# Design review: a minibinder for a mobilization protein from Alphaproteobacteria

Target sequence: MPNLPTATAKKSPNERRAVLEAQRARLDLRIRALTAQERERSRREDARAKIILGGALLAFFRREPVAARALVPRLLPLVAERDRDLVARFFENSG

Starting binder sequence: SSDVEEEIARIERYIEALRELIALFARLIEPLERRIERDPGSPPDAREDLRKMRAIYRELQELLEQYKAERERLRRRA

This is the structural model for those sequences.
Amino acid sequence: MPNLPTATAKKSPNERRAVLEAQRARLDLRIRALTAQERERSRREDARAKIILGGALLAFFRREPVAARALVPRLLPLVAERDRDLVARFFENSG
Amino acid sequence: SSDVEEEIARIERYIEALRELIALFARLIEPLERRIERDPGSPPDAREDLRKMRAIYRELQELLEQYKAERERLRRRA
Repeated sequence: MPNLPTATAKKSPNERRAVLEAQRARLDLRIRALTAQERERSRREDARAKIILGGALLAFFRREPVAARALVPRLLPLVAERDRDLVARFFENSG
Repeated sequence: SSDVEEEIARIERYIEALRELIALFARLIEPLERRIERDPGSPPDAREDLRKMRAIYRELQELLEQYKAERERLRRRA
């Protein structure tokens, strides 16, 4: 029974290593998935914070139009260039 | 005069609202600052968002100081 010592007793060192490498690969994939989930959660939290701050700014500007006229031009450079016209029109209509 | 008193009352309401807005900015900026500090490889868009929020925060603080100065000018005339 020439090959049975390996089959009857234990996996060979190469077979044990292959099992461990497979387990490590599965853990690595799980770690990457958890990292991606954390990044996605962080992106959603950041977006929510921006919406809250934007809403609070708009509410303040509706209560104080003088502040809006003074601040909006100073804040527009912080807006991406492609969005500046939209944001500027939005504040004009809200005023 | 009653016109000056009405103007003082209006600016005081604006100061209070502006203080609340500044406090909200500080509360929402703080977690972002801690996350970026903990993670030096944080995404460039997170660092840019922080920069913009800090810039807005500074502009609001400057406006608050302007309102406080105007309140003092009005108080001297009352």

All structures here are computed, and every effect on binding is judged from those models rather than measured.

## Step 1: Leu28→Ile

Leu28, on the binder's first helix, lies against target Ala49, Ile52 and Leu53. In predicted binding, Leu28→Ile has a large advantage over the starting design, and the variant becomes the reference, the design on which further replacements are made.

Isoleucine keeps the same partners. Elsewhere, binder Arg35 gains a salt bridge to target Glu45, binder Asp49 no longer sits near the like charge of target Asp46, and binder Tyr67 loses target Glu64. Branching nearer the backbone may seat the helix more favorably.

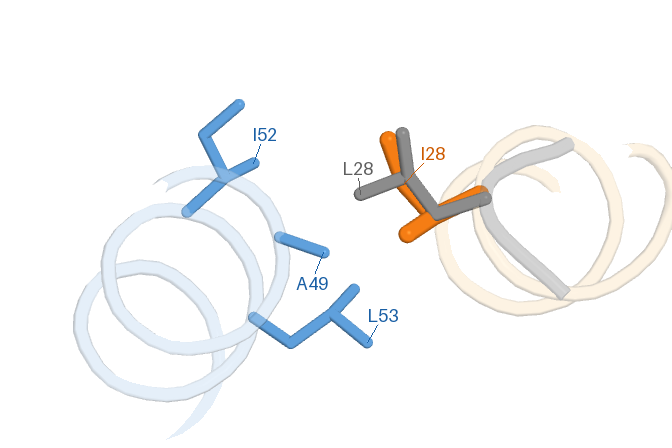
Leu28→Ile beside target Ala49, Ile52 and Leu53, with the old side chain gray, the new one orange and target residues blue. These views use one predicted model apiece and draw its polar contacts as dashes; the text goes by what most predictions agree on, which may be fewer bonds.

## Step 2: Leu24→Val/Ile28→Lys

Binder Leu24 and Ile28, a turn apart, share target Ile52 and Leu53, and Ile28 also meets target Ala49. Against the reference, the variant is predicted to bind much more weakly, and it is dropped.

The binder sits differently, with Val24 lacking a steady partner and Lys28 pairing with target Glu38. A charge probably fits the nonpolar patch poorly, although the shorter valine may share the blame.

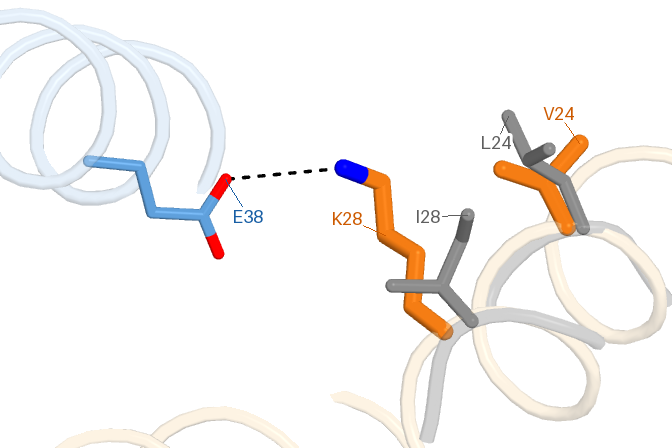
Leu24→Val/Ile28→Lys with target Glu38, the old binder overlaid on the new pose.

## Step 3: Leu32→Phe/Arg35→Ser

Late in the first helix, binder Leu32 grazes target Asp46 and Ala49, while binder Arg35 touches target Ser42 and forms salt bridges with Glu45 and Asp46. With these replacements, the modelled association seems to deteriorate sharply, so the reference stands.

The binder cannot be placed reliably, leaving no contacts to interpret. Crowding by phenylalanine, the change to a small serine, or both could be responsible.

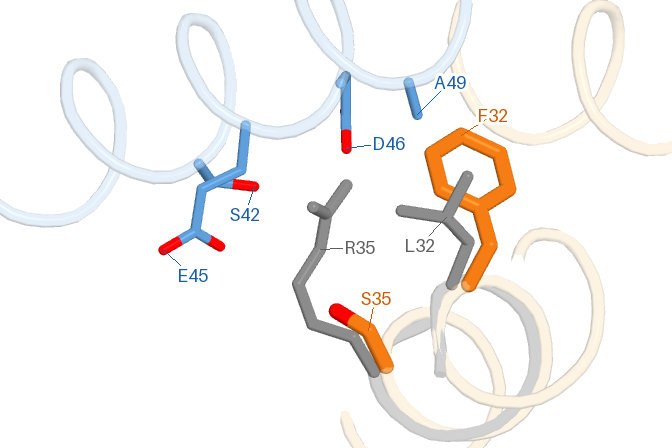
Leu32→Phe/Arg35→Ser near target Ser42, Glu45, Asp46 and Ala49.

## Step 4: Met53→Asp

Met53, on the binder's second helix, rests against target Ala49, Lys50 and Leu53. For predicted binding, Met53→Asp is highly detrimental, and it is not kept.

No dependable arrangement of the complex emerges. Despite the nearby lysine, this site probably needs a nonpolar side chain, since burying a carboxylate strips it of water at considerable cost.

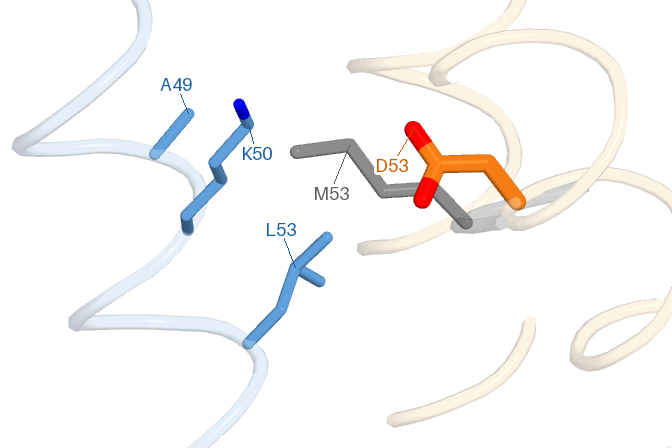
Met53→Asp with target Ala49, Lys50 and Leu53.

## Step 5: Leu21→Phe/Asp49→Phe

Binder Leu21, midway along the first helix, contacts target Ala56 and Phe60; binder Asp49, on the second, pairs with target Lys50. Under the double replacement, computed binding is far worse, and the reference remains.

Phe21 additionally reaches target Leu57, and Phe49 lies on target Lys50 and Leu53 without the salt bridge. However, binder Tyr14, Ala17 and Leu24 lose target Glu64, Phe60 and Ile52, respectively. The added bulk may lever the first helix away, though neither ring is tested alone.

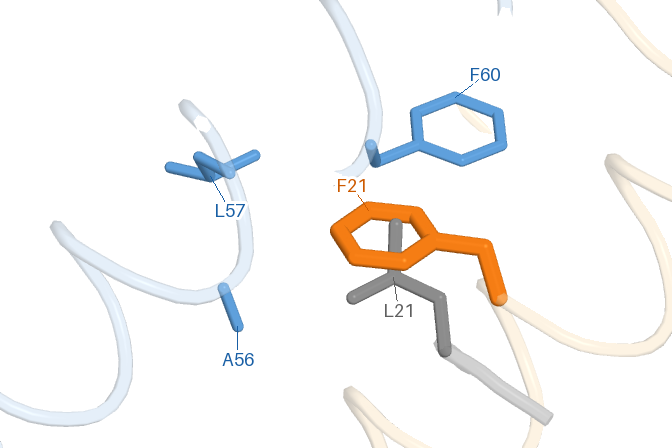
Leu21→Phe with target Ala56, Leu57 and Phe60.

## Step 6: Glu59→Ile/Gln66→Glu

On the binder's second helix, Glu59 touches target Leu75 and forms a salt bridge with target Arg74, which binder Gln66 only brushes. The predicted binding advantage goes to the variant, which becomes the reference.

Ile59 lies along target Arg74 and Glu66 takes over the salt bridge, while binder Glu62 loses its own. The pair may work by dividing the job, one covering the arginine's hydrocarbon stem and the other meeting its charged tip.

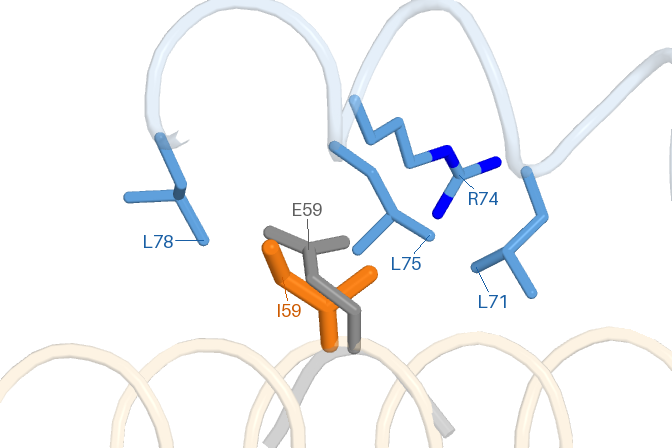
Glu59→Ile among target Leu71, Arg74, Leu75 and Leu78.

## Step 7: Leu18→Met/Phe25→Tyr

In the binder's first helix, Leu18 meets target Phe60, and Phe25 covers target Leu53 and Leu57. Binding is predicted to be weaker than for the reference, and the pair is set aside.

Met18 retains its partner, but Tyr25 holds only target Leu53, and binder Ile56 also loses target Leu57. A hydroxyl may be unwelcome among these leucines, though a cost from methionine cannot be excluded.

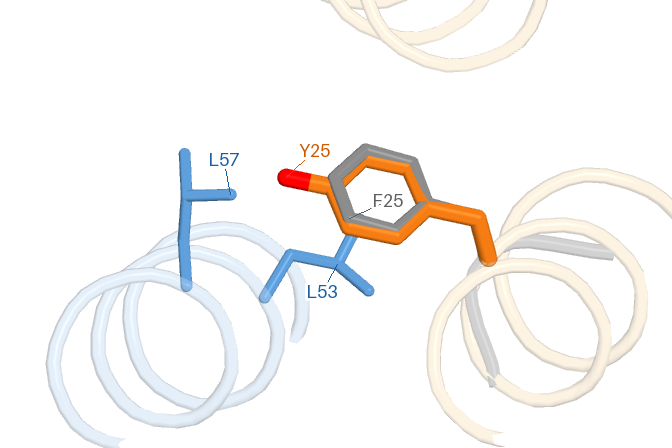
Phe25→Tyr beside target Leu53 and Leu57.

## Step 8: Asp39→Asn

Binder Asp39 sits in the loop between the helices and has no lasting target contact. With Asp39→Asn, the modelled association seems to hold, and the reference is unchanged.

Asparagine finds no partner either, so the charge here probably matters little. Binder Arg13 newly leans on target Glu64, and binder Arg35 hydrogen-bonds to the backbone of target Ser42, without evident benefit.

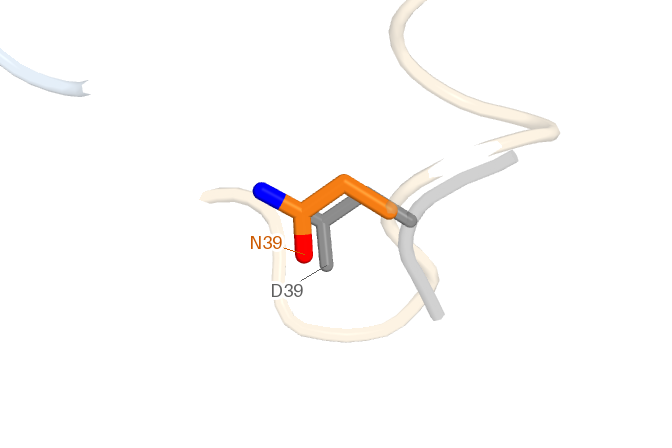
Asp39→Asn, with no target residue near enough to draw.

## Step 9: Leu21→Lys

Binder Leu21 nestles against target Ala56 and Phe60. For binding to the target, Leu21→Lys is predicted to be detrimental, so leucine stays.

Lysine reaches the same residues, so the contacts alone do not explain the loss. Its flexible, charged side chain is likely a poorer match for this nonpolar surface than compact leucine.

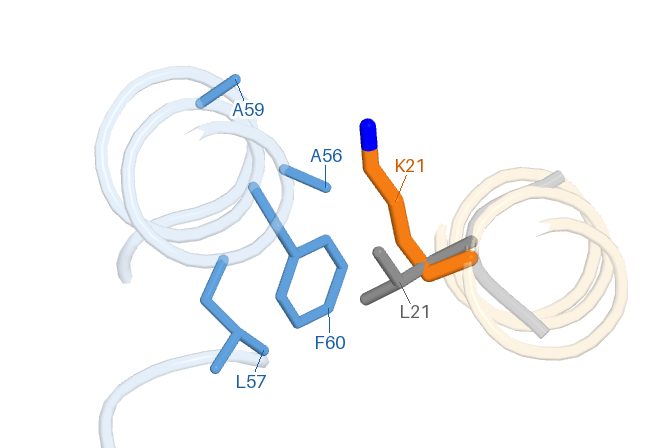
Leu21→Lys with target Ala56, Leu57, Ala59 and Phe60.

## Step 10: Glu66→Tyr

Binder Glu66 supplies the salt bridge to target Arg74. Under Glu66→Tyr, predicted binding is essentially unaffected, and the reference keeps glutamate.

Tyr66 makes no consistent contact, and binder Tyr14 loses target Val66. Binder Glu62, however, resumes its pairing with target Arg74, which suggests that neighboring acids can stand in for each other.

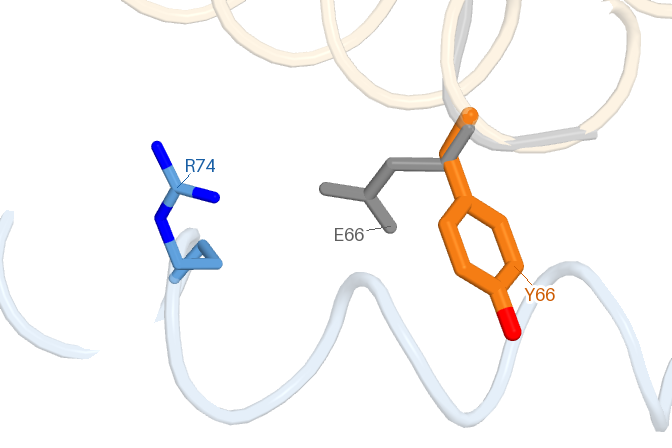
Glu66→Tyr near target Arg74.

## Step 11: Leu24→Phe

Binder Leu24 leans on target Ile52 and Leu53. Leu24→Phe against the reference is roughly a tie in computed binding, and it is not adopted.

The ring keeps those partners and adds target Ala56, while binder Arg13 settles against target Glu64. There appears to be room for a larger nonpolar group here, but little reward for it.

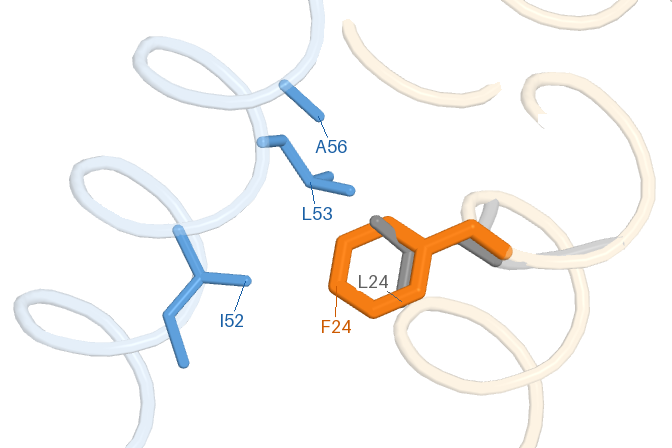
Leu24→Phe with target Ile52, Leu53 and Ala56.

## Step 12: Ile56→Val

Ile56, on the binder's second helix, touches target Leu57, Leu75 and Leu78. Ile56→Val is predicted to be about equivalent to the reference, which stays in place.

The shorter valine gives up target Leu78 but keeps the other leucines, and binder Arg13 again rests on target Glu64. The remaining nonpolar contact seems sufficient.

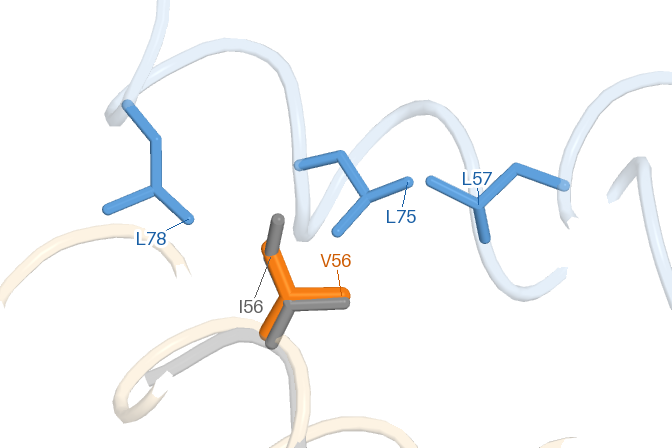
Ile56→Val among target Leu57, Leu75 and Leu78.

## Step 13: Arg35→His/Tyr67→Phe

Binder Arg35 engages target Ser42, Glu45 and Asp46; at the opposite end of the interface, binder Tyr67 touches target Ala67. With both replaced, the predicted association appears to hold, and neither change is carried forward.

His35 only skims target Ser42, Phe67 keeps target Ala67, and binder Asp49 comes against the like-charged target Asp46. The arginine's salt bridges therefore look dispensable, pointing to phenylalanine, or serine specifically, as the trouble in step 3.

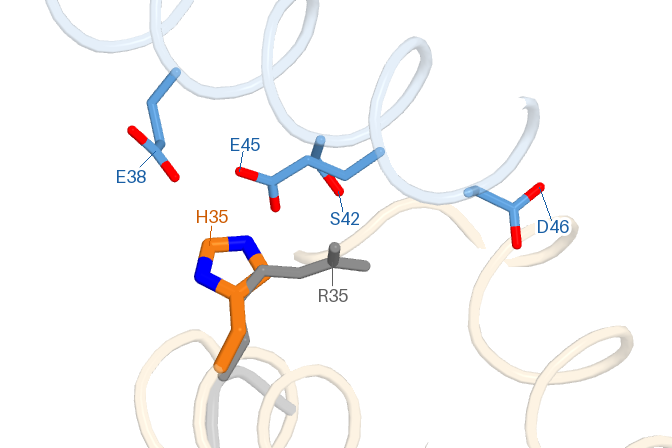
Arg35→His near target Glu38, Ser42, Glu45 and Asp46.

## Step 14: Arg13→His/Phe25→Met

On the binder's first helix, Arg13 forms a salt bridge with target Glu64, and Phe25 spans target Leu53 and Leu57. The combination is strongly detrimental to modelled binding and is discarded.

His13 hydrogen-bonds to target Glu64, while Met25 misses target Leu57. Binder Ala17 shifts from target Phe60 to Glu64, and binder Leu24 and Arg35 slip off target Ile52 and Ser42, respectively. As in step 7, losing target Leu57 accompanies the decline, implicating Phe25 without isolating it.

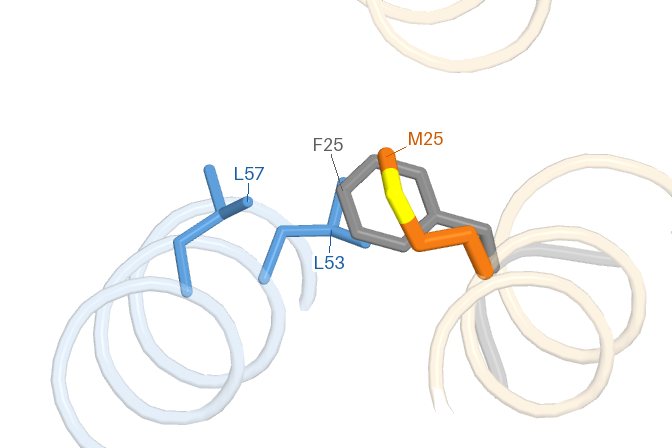
Phe25→Met beside target Leu53 and Leu57.

## Step 15: Asp49→Gln

Binder Asp49 lies against target Lys50 and pairs with its charge. Under Asp49→Gln, binding is expected to be about the same, so the reference is retained.

Glutamine still touches the lysine and hydrogen-bonds to the backbone of target Asp46; binder Arg13 also gains contact with target Glu64. The new hydrogen bond may offset the lost salt bridge.

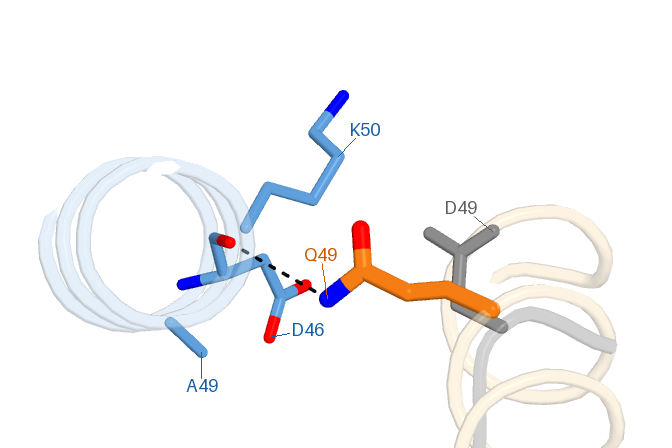
Asp49→Gln with target Asp46, Ala49 and Lys50.

## Step 16: Leu18→Arg/Leu21→Ala

Binder Leu18 and Leu21 both press on target Phe60, and Leu21 also meets target Ala56. Predicted binding is far weaker than for the reference, and both leucines stay.

The model offers no trustworthy placement for this variant. Adding a charge while shrinking its neighbor probably dismantles the nonpolar seat for target Phe60, though each replacement's share is unknown.

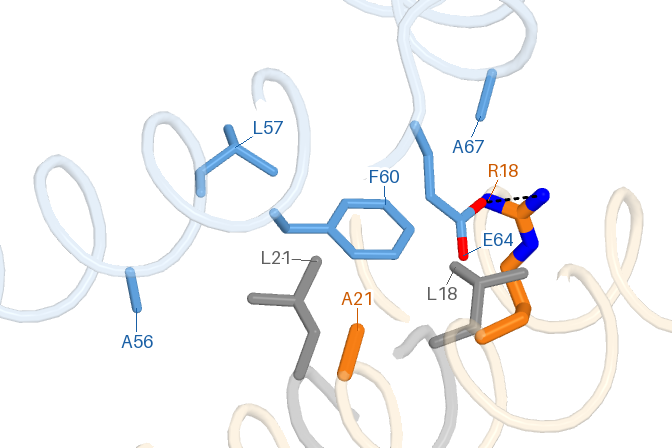
Leu18→Arg/Leu21→Ala with target Ala56, Leu57, Phe60, Glu64 and Ala67.

## Step 17: Tyr14→Ala/Ala46→Ser

Binder Tyr14, on the first helix, rests on target Glu64 and Val66; binder Ala46, early in the second, just reaches target Asp46. With these replacements, the computed association seems to improve, and the variant becomes the reference.

Ser46 hydrogen-bonds to target Asp46, while Ala14 only grazes target Phe60 and Glu64. Binder Ile56 loses target Leu57, and binder Asp49 nears the like charge of target Asp46. The new hydrogen bond, relief from a bulky ring, or both may outweigh these costs.

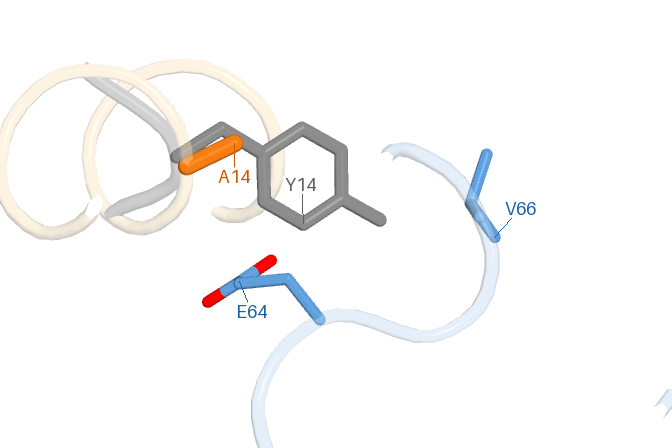
Tyr14→Ala beside target Glu64 and Val66.

## Step 18: Ala14→Arg/Leu18→Met

Binder Ala14 makes only glancing contact with target Phe60 and Glu64, and binder Leu18 sits on target Phe60. For predicted binding, the pair is about neutral, and the reference stands.

Arg14 forms a salt bridge with target Glu64 and touches Val66 and Ala67, while Met18 keeps target Phe60. Binder Met53 and Leu63 gain target Lys50 and Ala70, respectively. These extra contacts bring no clear return. Methionine's apparent acceptability makes Tyr25 the likelier cause in step 7.

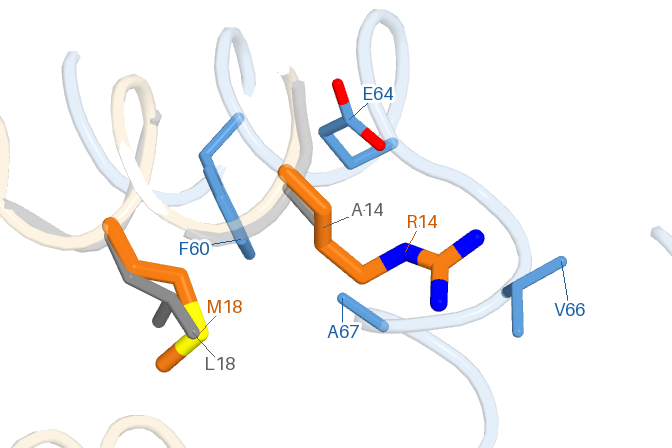
Ala14→Arg/Leu18→Met with target Phe60, Glu64, Val66 and Ala67.

## The resulting design

The best design overall comes from step 17 and carries Tyr14→Ala/Leu28→Ile/Ala46→Ser/Glu59→Ile/Gln66→Glu. It is predicted to bind far better than the starting design, with a confidently modelled interface.

Final binder sequence: SSDVEEEIARIERAIEALRELIALFARIIEPLERRIERDPGSPPDSREDLRKMRAIYRILQELLEEYKAERERLRRRA

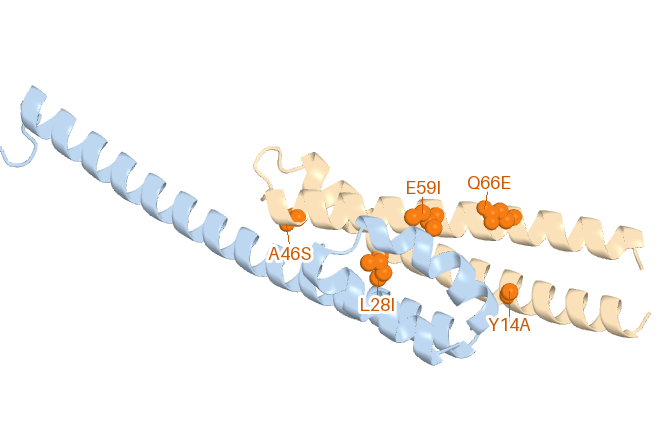
The whole final complex, with the target pale blue, the binder pale orange and side chains that differ from the start as orange spheres.

## What this target wants from a binder

The predictions favor well-fitted nonpolar side chains along target Ala49, Ile52, Leu53, Ala56, Leu57 and Phe60. Binder Leu21, Phe25, Ile28 and Met53 appear to carry this core, and Leu28→Ile is the only gain traced to a single replacement. Around them, binder position 18 accepts leucine or, alongside Arg14, methionine; position 24 takes leucine or phenylalanine; and position 56 takes isoleucine or valine.

At the edges, the models favor binder Ile59 together with an acid at 66 or 62 to meet target Arg74, and binder Ala14 combined with Ser46, which meets target Asp46. The salt bridges from binder Arg35 and Asp49 appear replaceable.

The predictions argue against the charges tried at binder positions 21, 28 and 53. They also disfavor, on the evidence of paired replacements, giving up Phe25, combining Arg18 with Ala21, or putting phenylalanine at 21, 32 or 49. Fit within the nonpolar core seems to matter more than added contacts around it.